Designing a minibinder against MutT from Sphingobacteriaceae

This site on the Sphingobacteriaceae protein MutT posed a mixed chemical problem. Nonpolar side chains on its strands and helices lay beside an acidic loop and a helix bearing both kinds of charge, so a binder had to cover greasy surface while accommodating the polar groups around it.

The target sequence: MNQEIRILHTAGLVVIKEGKILLAFSGNKKAWYLPGGKIDSGETSHQAIQREIDEELNIKMNPDLLKFYCHITAPAFGEENNLVMEQDCFIYDLTEKIAASNEIDEVGYFDLETYLQEPAQVPGVLTLFAKLEEDGLLKSIFSN

The starting design, a helical minibinder of 74 residues: MLDIEEAFLKLSEQGYTNEEIEQGLALYVVLYRIKNGNFTLEEIEEAARKVFPNKDEETIERYIKAGKKAFLLR

The two are predicted to dock like this:
């Protein structure tokens, strides 16, 4: 029985268009995640998000347009190792074209209602939706 | 706000599966942010049905139990 918590430090990109956020599909986890990934040794989260988006979406972002938005702590999805994600989220006004890569099967824009229809809900993504609703950046389904 | 790392460990020690902890803590955090910390155990049940509309009842109940346990840890 493993009682130890393991921490995954990540950076994530928040792209909001017409009431929806950009997500990327992970074939390994069979779930939609915020674009981004693990922060490598010696990187800041600001550096990590630029590298990950270049790798995943084939986009060289303008780093002056990355704006730190929030930090999210959430359970990791589908892990056996008591893994908790610590994620720095950056808002970016994306005007570049997106090209899917071998590591990302596809991308899509989701509002929360559409996301909840997916077979799997990633805790970090749910937390981000809630934060965006709290801040008035997306419609709330809880505040009827 | 609940310390997510500590809550994960405590729920794991009590025998909840990782899936139950992942989804139960997600429910708690979502409600906490939307309700500014002012919510009830009943609201966890209501939220679970909104968050997991395509899960069967047995699965939703497992997630509710974990979310309620997280609420009681705070």
């Amino acid at each position: 029985m493993n009682q130890e918590i393991r921490i995954l430090h990540t950076a994530g990109l928040v792209v909001i268009k017409e009431g929806k956020i950009l997500l990327a599909f992970s074939g390994n986890k069979k779930a939609w995640y915020l674009p981004g990934g693990k922060i490598d040794s010696g990187e800041t989260s600001h550096q990590a998000i630029q590298r990950e988006i270049d790798e995943e979406l084939n986009i060289k972002m303008n780093p002056d347009l990355l704006k730190f938005y929030c930090h999210i702590t959430a359970p990791a999805f589908g892990e056996e190792n008591n893994l908790v994600m610590e994620q720095d989220c950056f808002i970016y006004d994306l005007t570049e074209k997106i090209a899917a890569s071998n590591e990302i099967d596809e991308v899509g824009y989701f509002d929360l209602e559409t996301y909840l229809q997916e077979p799997a809900q990633v805790p970090g993504v749910l937390t981000l939706f809630a934060k965006l609703e709290e801040d008035g950046l997306l419609k709330s389904i809880f505040s009827n | 706000m609940l310390d997510i790392e500590e809550a994960f460990l405590k729920l794991s020690e009590q025998g909840y599966t990782n899936e139950e902890i992942e989804q139960g803590l997600a429910l708690y955090v979502v409600l906490y942010r939307i309700k500014n910390g002012n919510f009830t155990l009943e609201e966890i049940e209501e939220a679970a049905r909104k968050v997991f509309p395509n899960k069967d009842e047995e699965t939703i109940e497992r997630y509710i139990k974990a979310g309620k346990k997280a609420f009681l840890l705070r």

Every structure and every verdict on binding here came from computation, with no experiment behind it. Each variant carried one substitution in the binder and was compared with the reference, the best design up to that point.

1. Proline in place of Gly37 was computed to be unfavorable. This loop glycine had no steady contact with the target, and the variant could not be placed with confidence. Proline restricts the backbone, so it may have disturbed the binder's own shape.

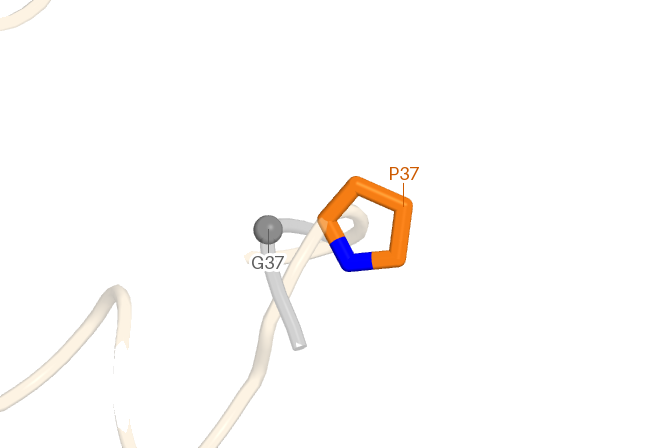
Proline in place of Gly37, with the old residue in gray and the new in orange; target residues, blue in the close-ups, are too distant to appear here. Here and below, any dashes link polar atoms that lie close in one sampled model; only those that persist from model to model count as bonds in the text.

2. With methionine in place of Ile4, the modelled interface deteriorated. From the first helix, isoleucine had rested against target Thr73, Ala74 and Pro75, whereas the variant had no reliable pose. A compact, branched side chain may have suited that strand better than a long, flexible one.

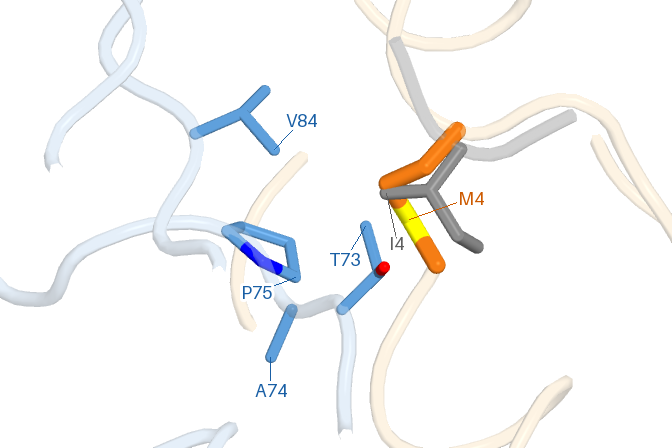
Methionine in place of Ile4, beside target Thr73, Ala74, Pro75 and Val84.

3. Arginine in place of Pro53 underperformed in silico. The loop proline had lain against target Leu116, and with arginine the binding arrangement became uncertain. Exchanging a rigid nonpolar ring for a mobile charged chain probably cost both packing and loop definition.

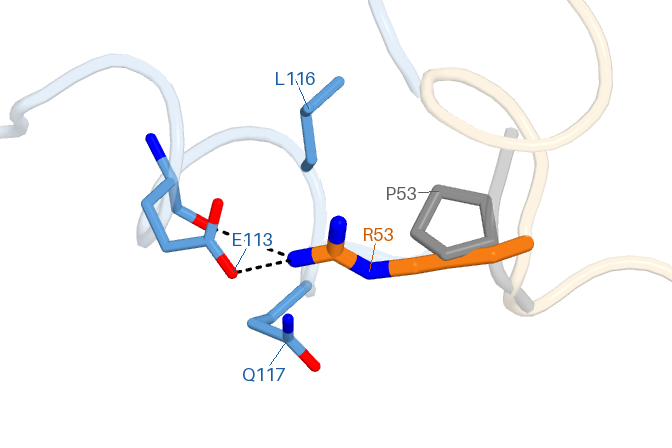
Arginine in place of Pro53, near target Glu113, Leu116 and Gln117.

4. Aspartate in place of Asn18 brought a large predicted loss. In the second helix, asparagine had hydrogen-bonded to the backbone of target Glu79 and Glu80; the variant found no dependable pose. Aspartate has nearly the same shape, but it lacks the amide's hydrogen-bond donor and would bring negative charge to an acidic loop.

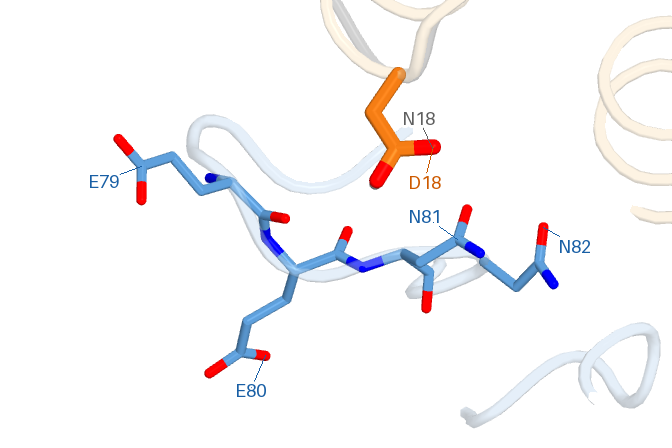
Aspartate in place of Asn18, by the target loop from Glu79 to Asn82.

5. Leucine in place of Val51 was superior by the score and became part of the reference. Valine, in the third helix, had packed against target Leu126 and Phe142. Leucine kept only the Phe142 contact, and binder Ile4 lost touch with target Pro75. The longer side chain may have fitted this nonpolar patch better, but the contacts did not explain the gain.

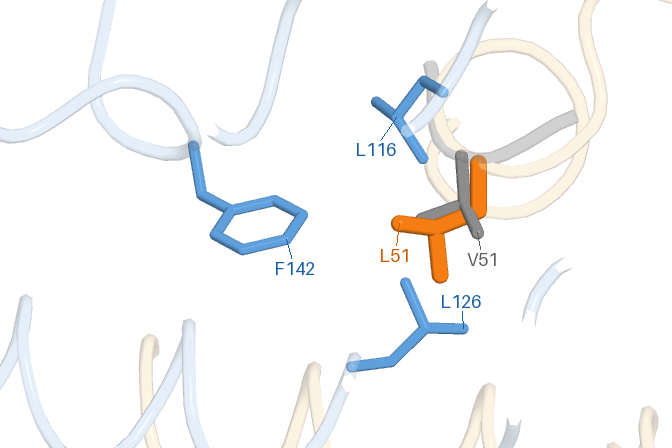
Leucine in place of Val51, among target Leu116, Leu126 and Phe142.

6. Tyrosine in place of Arg33 was computed to be strongly unfavorable. From the second helix, arginine had lain along target Thr127, Ala130 and Lys131 and formed a salt bridge with Glu134. Tyrosine left the pose in doubt. Although it removed a positive charge near target Lys131, losing the salt bridge and the flexible chain apparently mattered more.

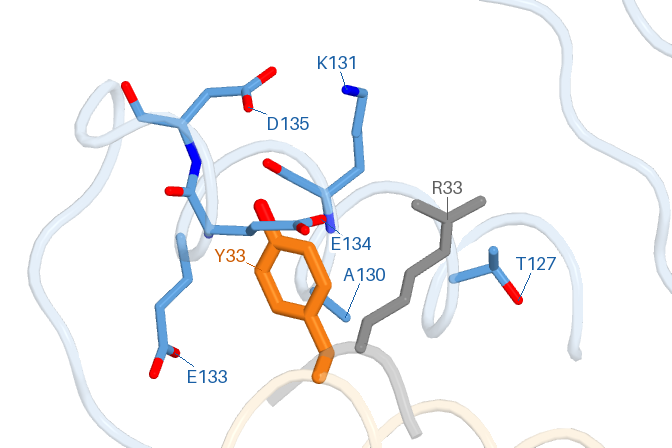
Tyrosine in place of Arg33, laid onto the earlier design's pose near target Thr127, Ala130, Lys131 and Glu134.

7. Isoleucine in place of Val30 was far inferior by the score. Valine, also in the second helix, had nestled against target Leu126, Ala130 and Phe142, and no trustworthy pose emerged with isoleucine. The side chains differ by only one carbon, which suggested that this spot had little spare room.

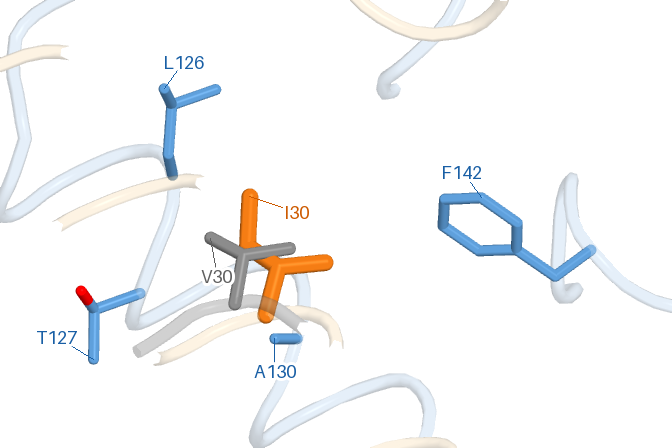
Isoleucine in place of Val30, facing target Leu126, Thr127, Ala130 and Phe142.

8. With glutamate in place of Leu25, the modelled interface deteriorated sharply. This second-helix leucine had covered target Pro75, and the variant could not be positioned reliably. A proline ring offers nothing to repay the cost of stripping water from a carboxylate, a likely reason for the loss.

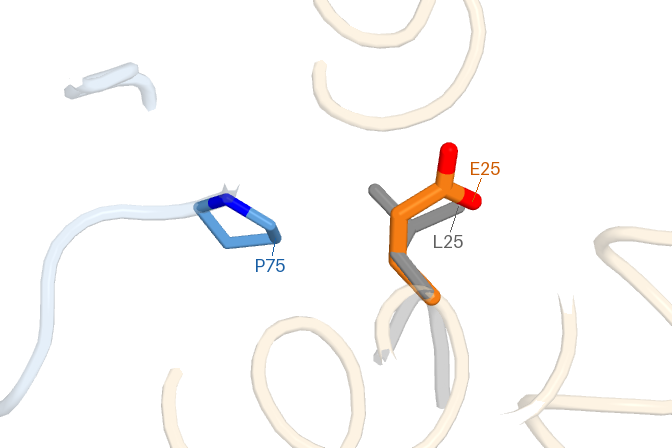
Glutamate in place of Leu25, next to target Pro75.

9. Histidine in place of Leu25 also underperformed badly in silico. Leucine's packing on target Pro75 again gave way to an uncertain pose. Histidine is usually neutral, so the pair of results pointed beyond charge to a preference for an aliphatic side chain here.

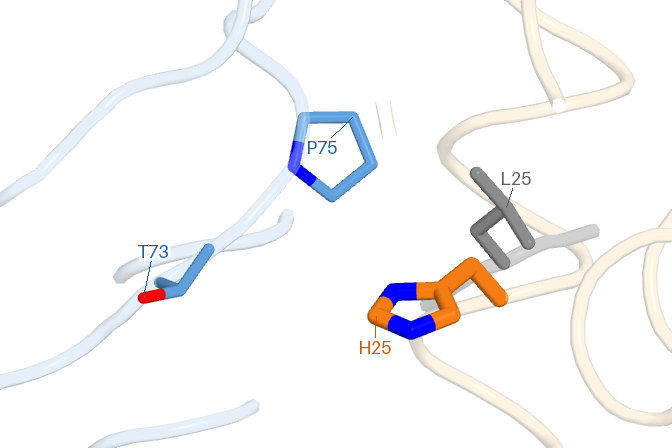
Histidine in place of Leu25, laid onto the earlier design's pose beside target Thr73 and Pro75.

10. Glutamine in place of Ser12 produced a large predicted loss. Serine, in the first helix, had only grazed target Gln3 and Asn82, while glutamine formed a hydrogen bond to Asn82. The contacts left this result unexplained, and showed that an added hydrogen bond need not improve a design.

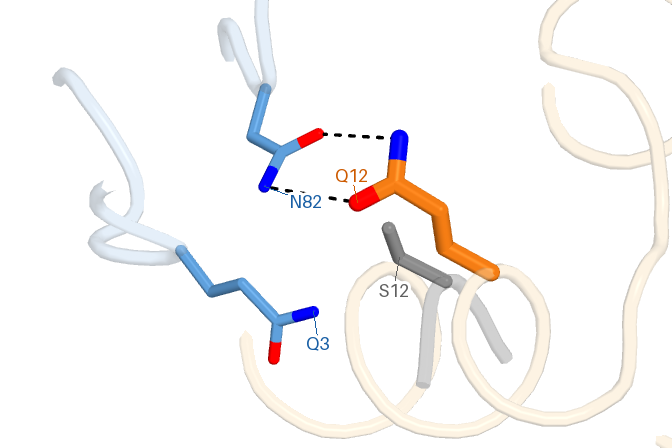
Glutamine in place of Ser12, near target Gln3 and Asn82.

11. Valine in place of Ile34 was inferior by the score. From the second helix, isoleucine had reached target Ala130, Glu133 and Phe142, but valine touched only Phe142. The shorter side chain presumably left part of the target helix uncovered.

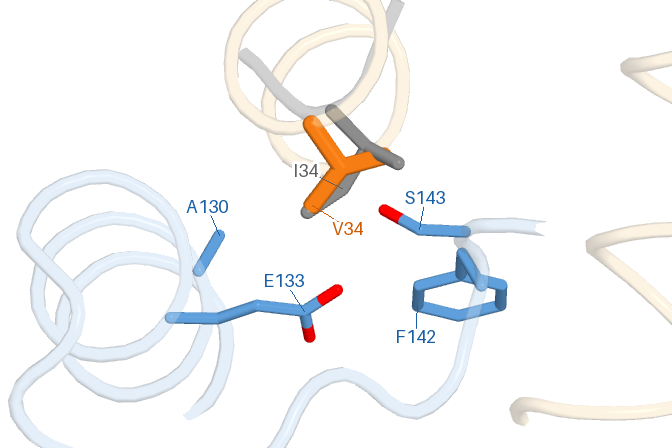
Valine in place of Ile34, with target Ala130, Glu133 and Phe142.

12. Glycine in place of Asn18 was computed to be highly unfavorable. The hydrogen bonds to the backbone of target Glu79 and Glu80 disappeared, and binder Ile34 lost its contact with target Ala130. Since glycine adds no charge, this result and the aspartate variant together suggested that the amide itself was valuable.

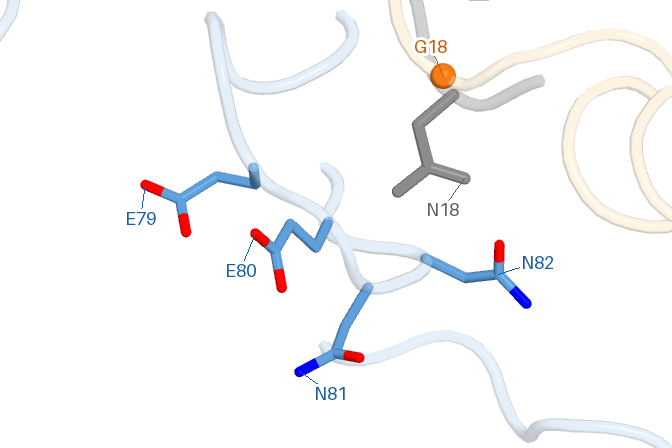
Glycine in place of Asn18, opposite target Glu79, Glu80, Asn81 and Asn82.

13. With glutamine in place of Glu22, the modelled interface improved, and the substitution was carried forward. Both versions of this second-helix residue packed against target Pro75, Ala76 and Phe77, but the backbone hydrogen bonds shifted from Gly78 and Glu79 to Ala76 and Gly78. Binder Asn18 switched its bond from target Glu79 to Gly78, and binder Phe52 met target Gln121. A neutral amide, able to donate to backbone carbonyls, plausibly suited the acidic loop better than a carboxylate.

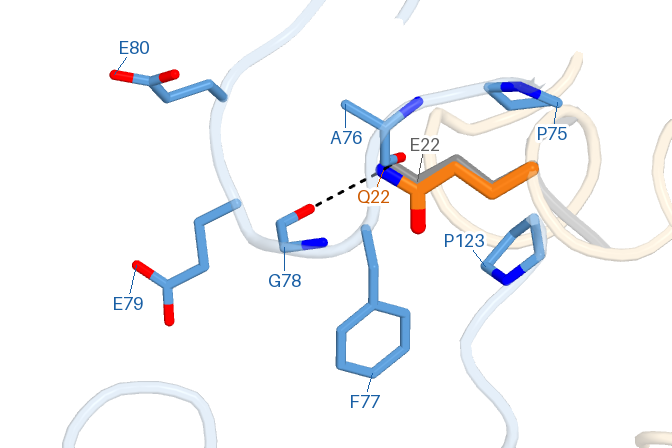
Glutamine in place of Glu22, along the target segment from Pro75 to Glu80.

14. Glutamine in place of Val29 gave a large predicted gain and joined the reference. Valine had packed against target Thr127 from the second helix, whereas glutamine hydrogen-bonded to the backbone of target Thr73. Binder Phe52 lost its contact with target Gln121. The longer polar side chain probably helped by satisfying a strand backbone group that valine could not bond to.

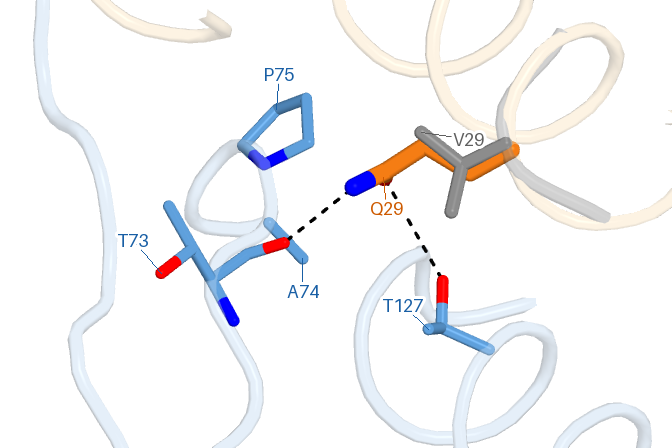
Glutamine in place of Val29, with target Thr73, Ala74, Pro75 and Thr127.

15. Isoleucine in place of Ala47 underperformed by a wide margin in silico. This third-helix alanine had made no lasting target contact, yet the variant had no credible pose. The added bulk may have upset packing within the binder, though the contacts offered no explanation.

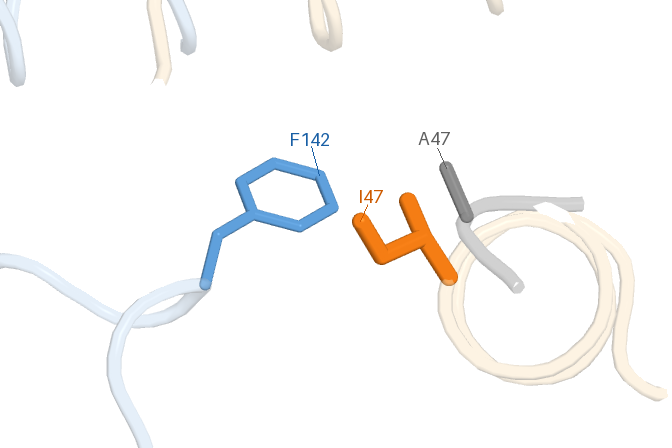
Isoleucine in place of Ala47, laid onto the earlier design's pose near target Phe142.

16. Tyrosine in place of Arg33, now made in the updated reference, was again far inferior by the score. Arginine had retained its packing along the target helix and its salt bridge to target Glu134, and tyrosine once more left the pose unresolved. The gains elsewhere had seemingly not made arginine dispensable.

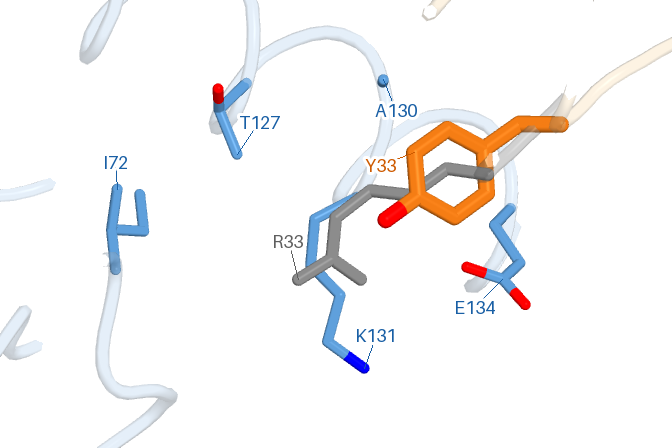
Tyrosine in place of Arg33, near target Ile72, Thr127, Ala130, Lys131 and Glu134.

17. Isoleucine in place of Gln22 led to a large predicted loss. Glutamine had combined packing on target Pro75 and Phe77 with hydrogen bonds to the backbone of Ala76 and Gly78; the variant could not be placed securely. Both glutamate and glutamine had bonded to this backbone, which a branched hydrocarbon side chain cannot do, so polarity appeared to matter.

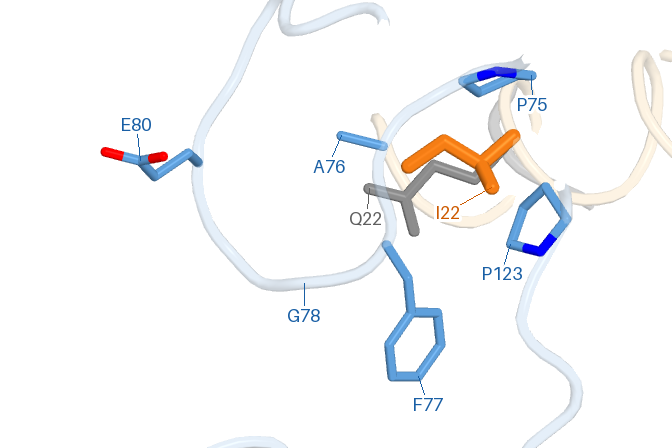
Isoleucine in place of Gln22, laid onto the earlier design's pose by target Pro75, Ala76, Phe77 and Gly78.

18. With isoleucine in place of Gln23, the modelled interface deteriorated markedly. This second-helix glutamine had hydrogen-bonded to the backbone of target Gln121, which isoleucine merely brushed. Binder Phe52 regained contact with that residue, but binder Pro53 left target Leu116 and binder Asn54 lost its bond to the backbone of target Gln117. Gln23 may therefore have helped keep the binder's loop seated.

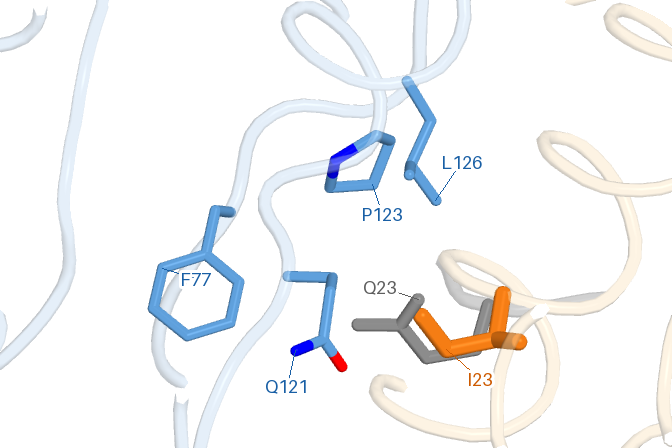
Isoleucine in place of Gln23, among target Phe77, Gln121, Pro123 and Leu126.

19. Glutamine in place of Leu9 was computed to be roughly neutral, and the reference was kept. Leucine, in the first helix, had touched target Gln3 and Ile5, while glutamine retained only Ile5. The contact with Gln3 seemed to contribute little.

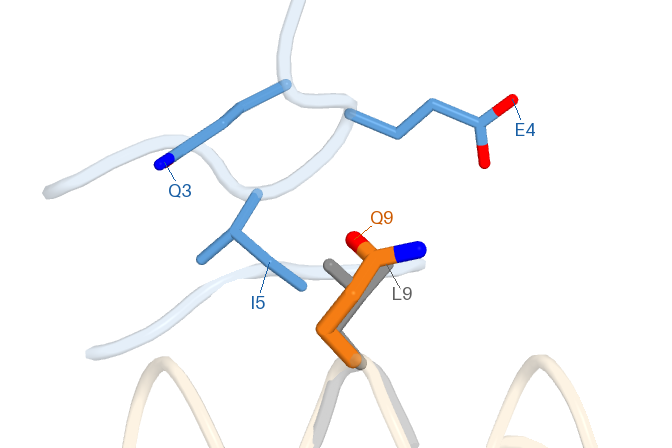
Glutamine in place of Leu9, beside target Gln3, Glu4 and Ile5.

The best design was variant 14, which combined leucine in place of Val51, glutamine in place of Glu22 and glutamine in place of Val29. It far outperformed the starting design in silico, and its interface was predicted with confidence.

The final sequence: MLDIEEAFLKLSEQGYTNEEIQQGLALYQVLYRIKNGNFTLEEIEEAARKLFPNKDEETIERYIKAGKKAFLLR

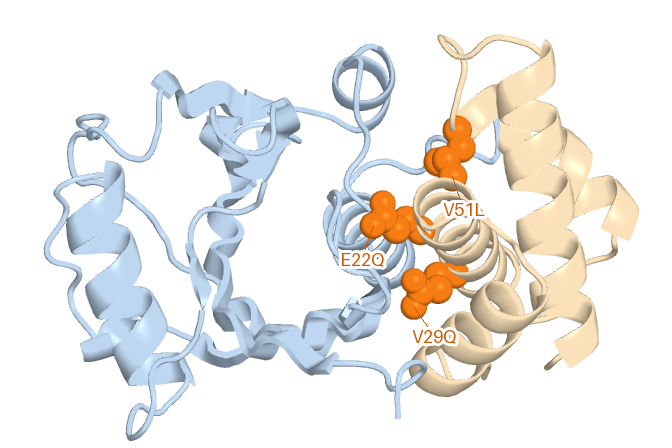
The final complex, with the target in pale blue, the binder in pale orange and the side chains that differ from the start as orange spheres.

The predictions favored a binder whose second helix offered neutral amides to the target's backbone: Asn18 and Gln22 at the acidic loop, Gln23 at target Gln121, and Gln29 at target Thr73. They also favored closely sized aliphatic side chains, with binder Ile4 on the target's strands, Leu25 on target Pro75, and Val30, Ile34 and Leu51 around target Phe142. Binder Arg33 was preferred for pairing with target Glu134, and binder Pro53 for covering target Leu116.

The models disfavored carboxylates facing the acidic loop, polar replacements for binder Leu25, tyrosine at position 33, and hydrocarbon replacements for Gln22 or Gln23. They also argued against extra bulk at binder positions 12, 30 and 47, a shorter side chain at 34, and proline at 37.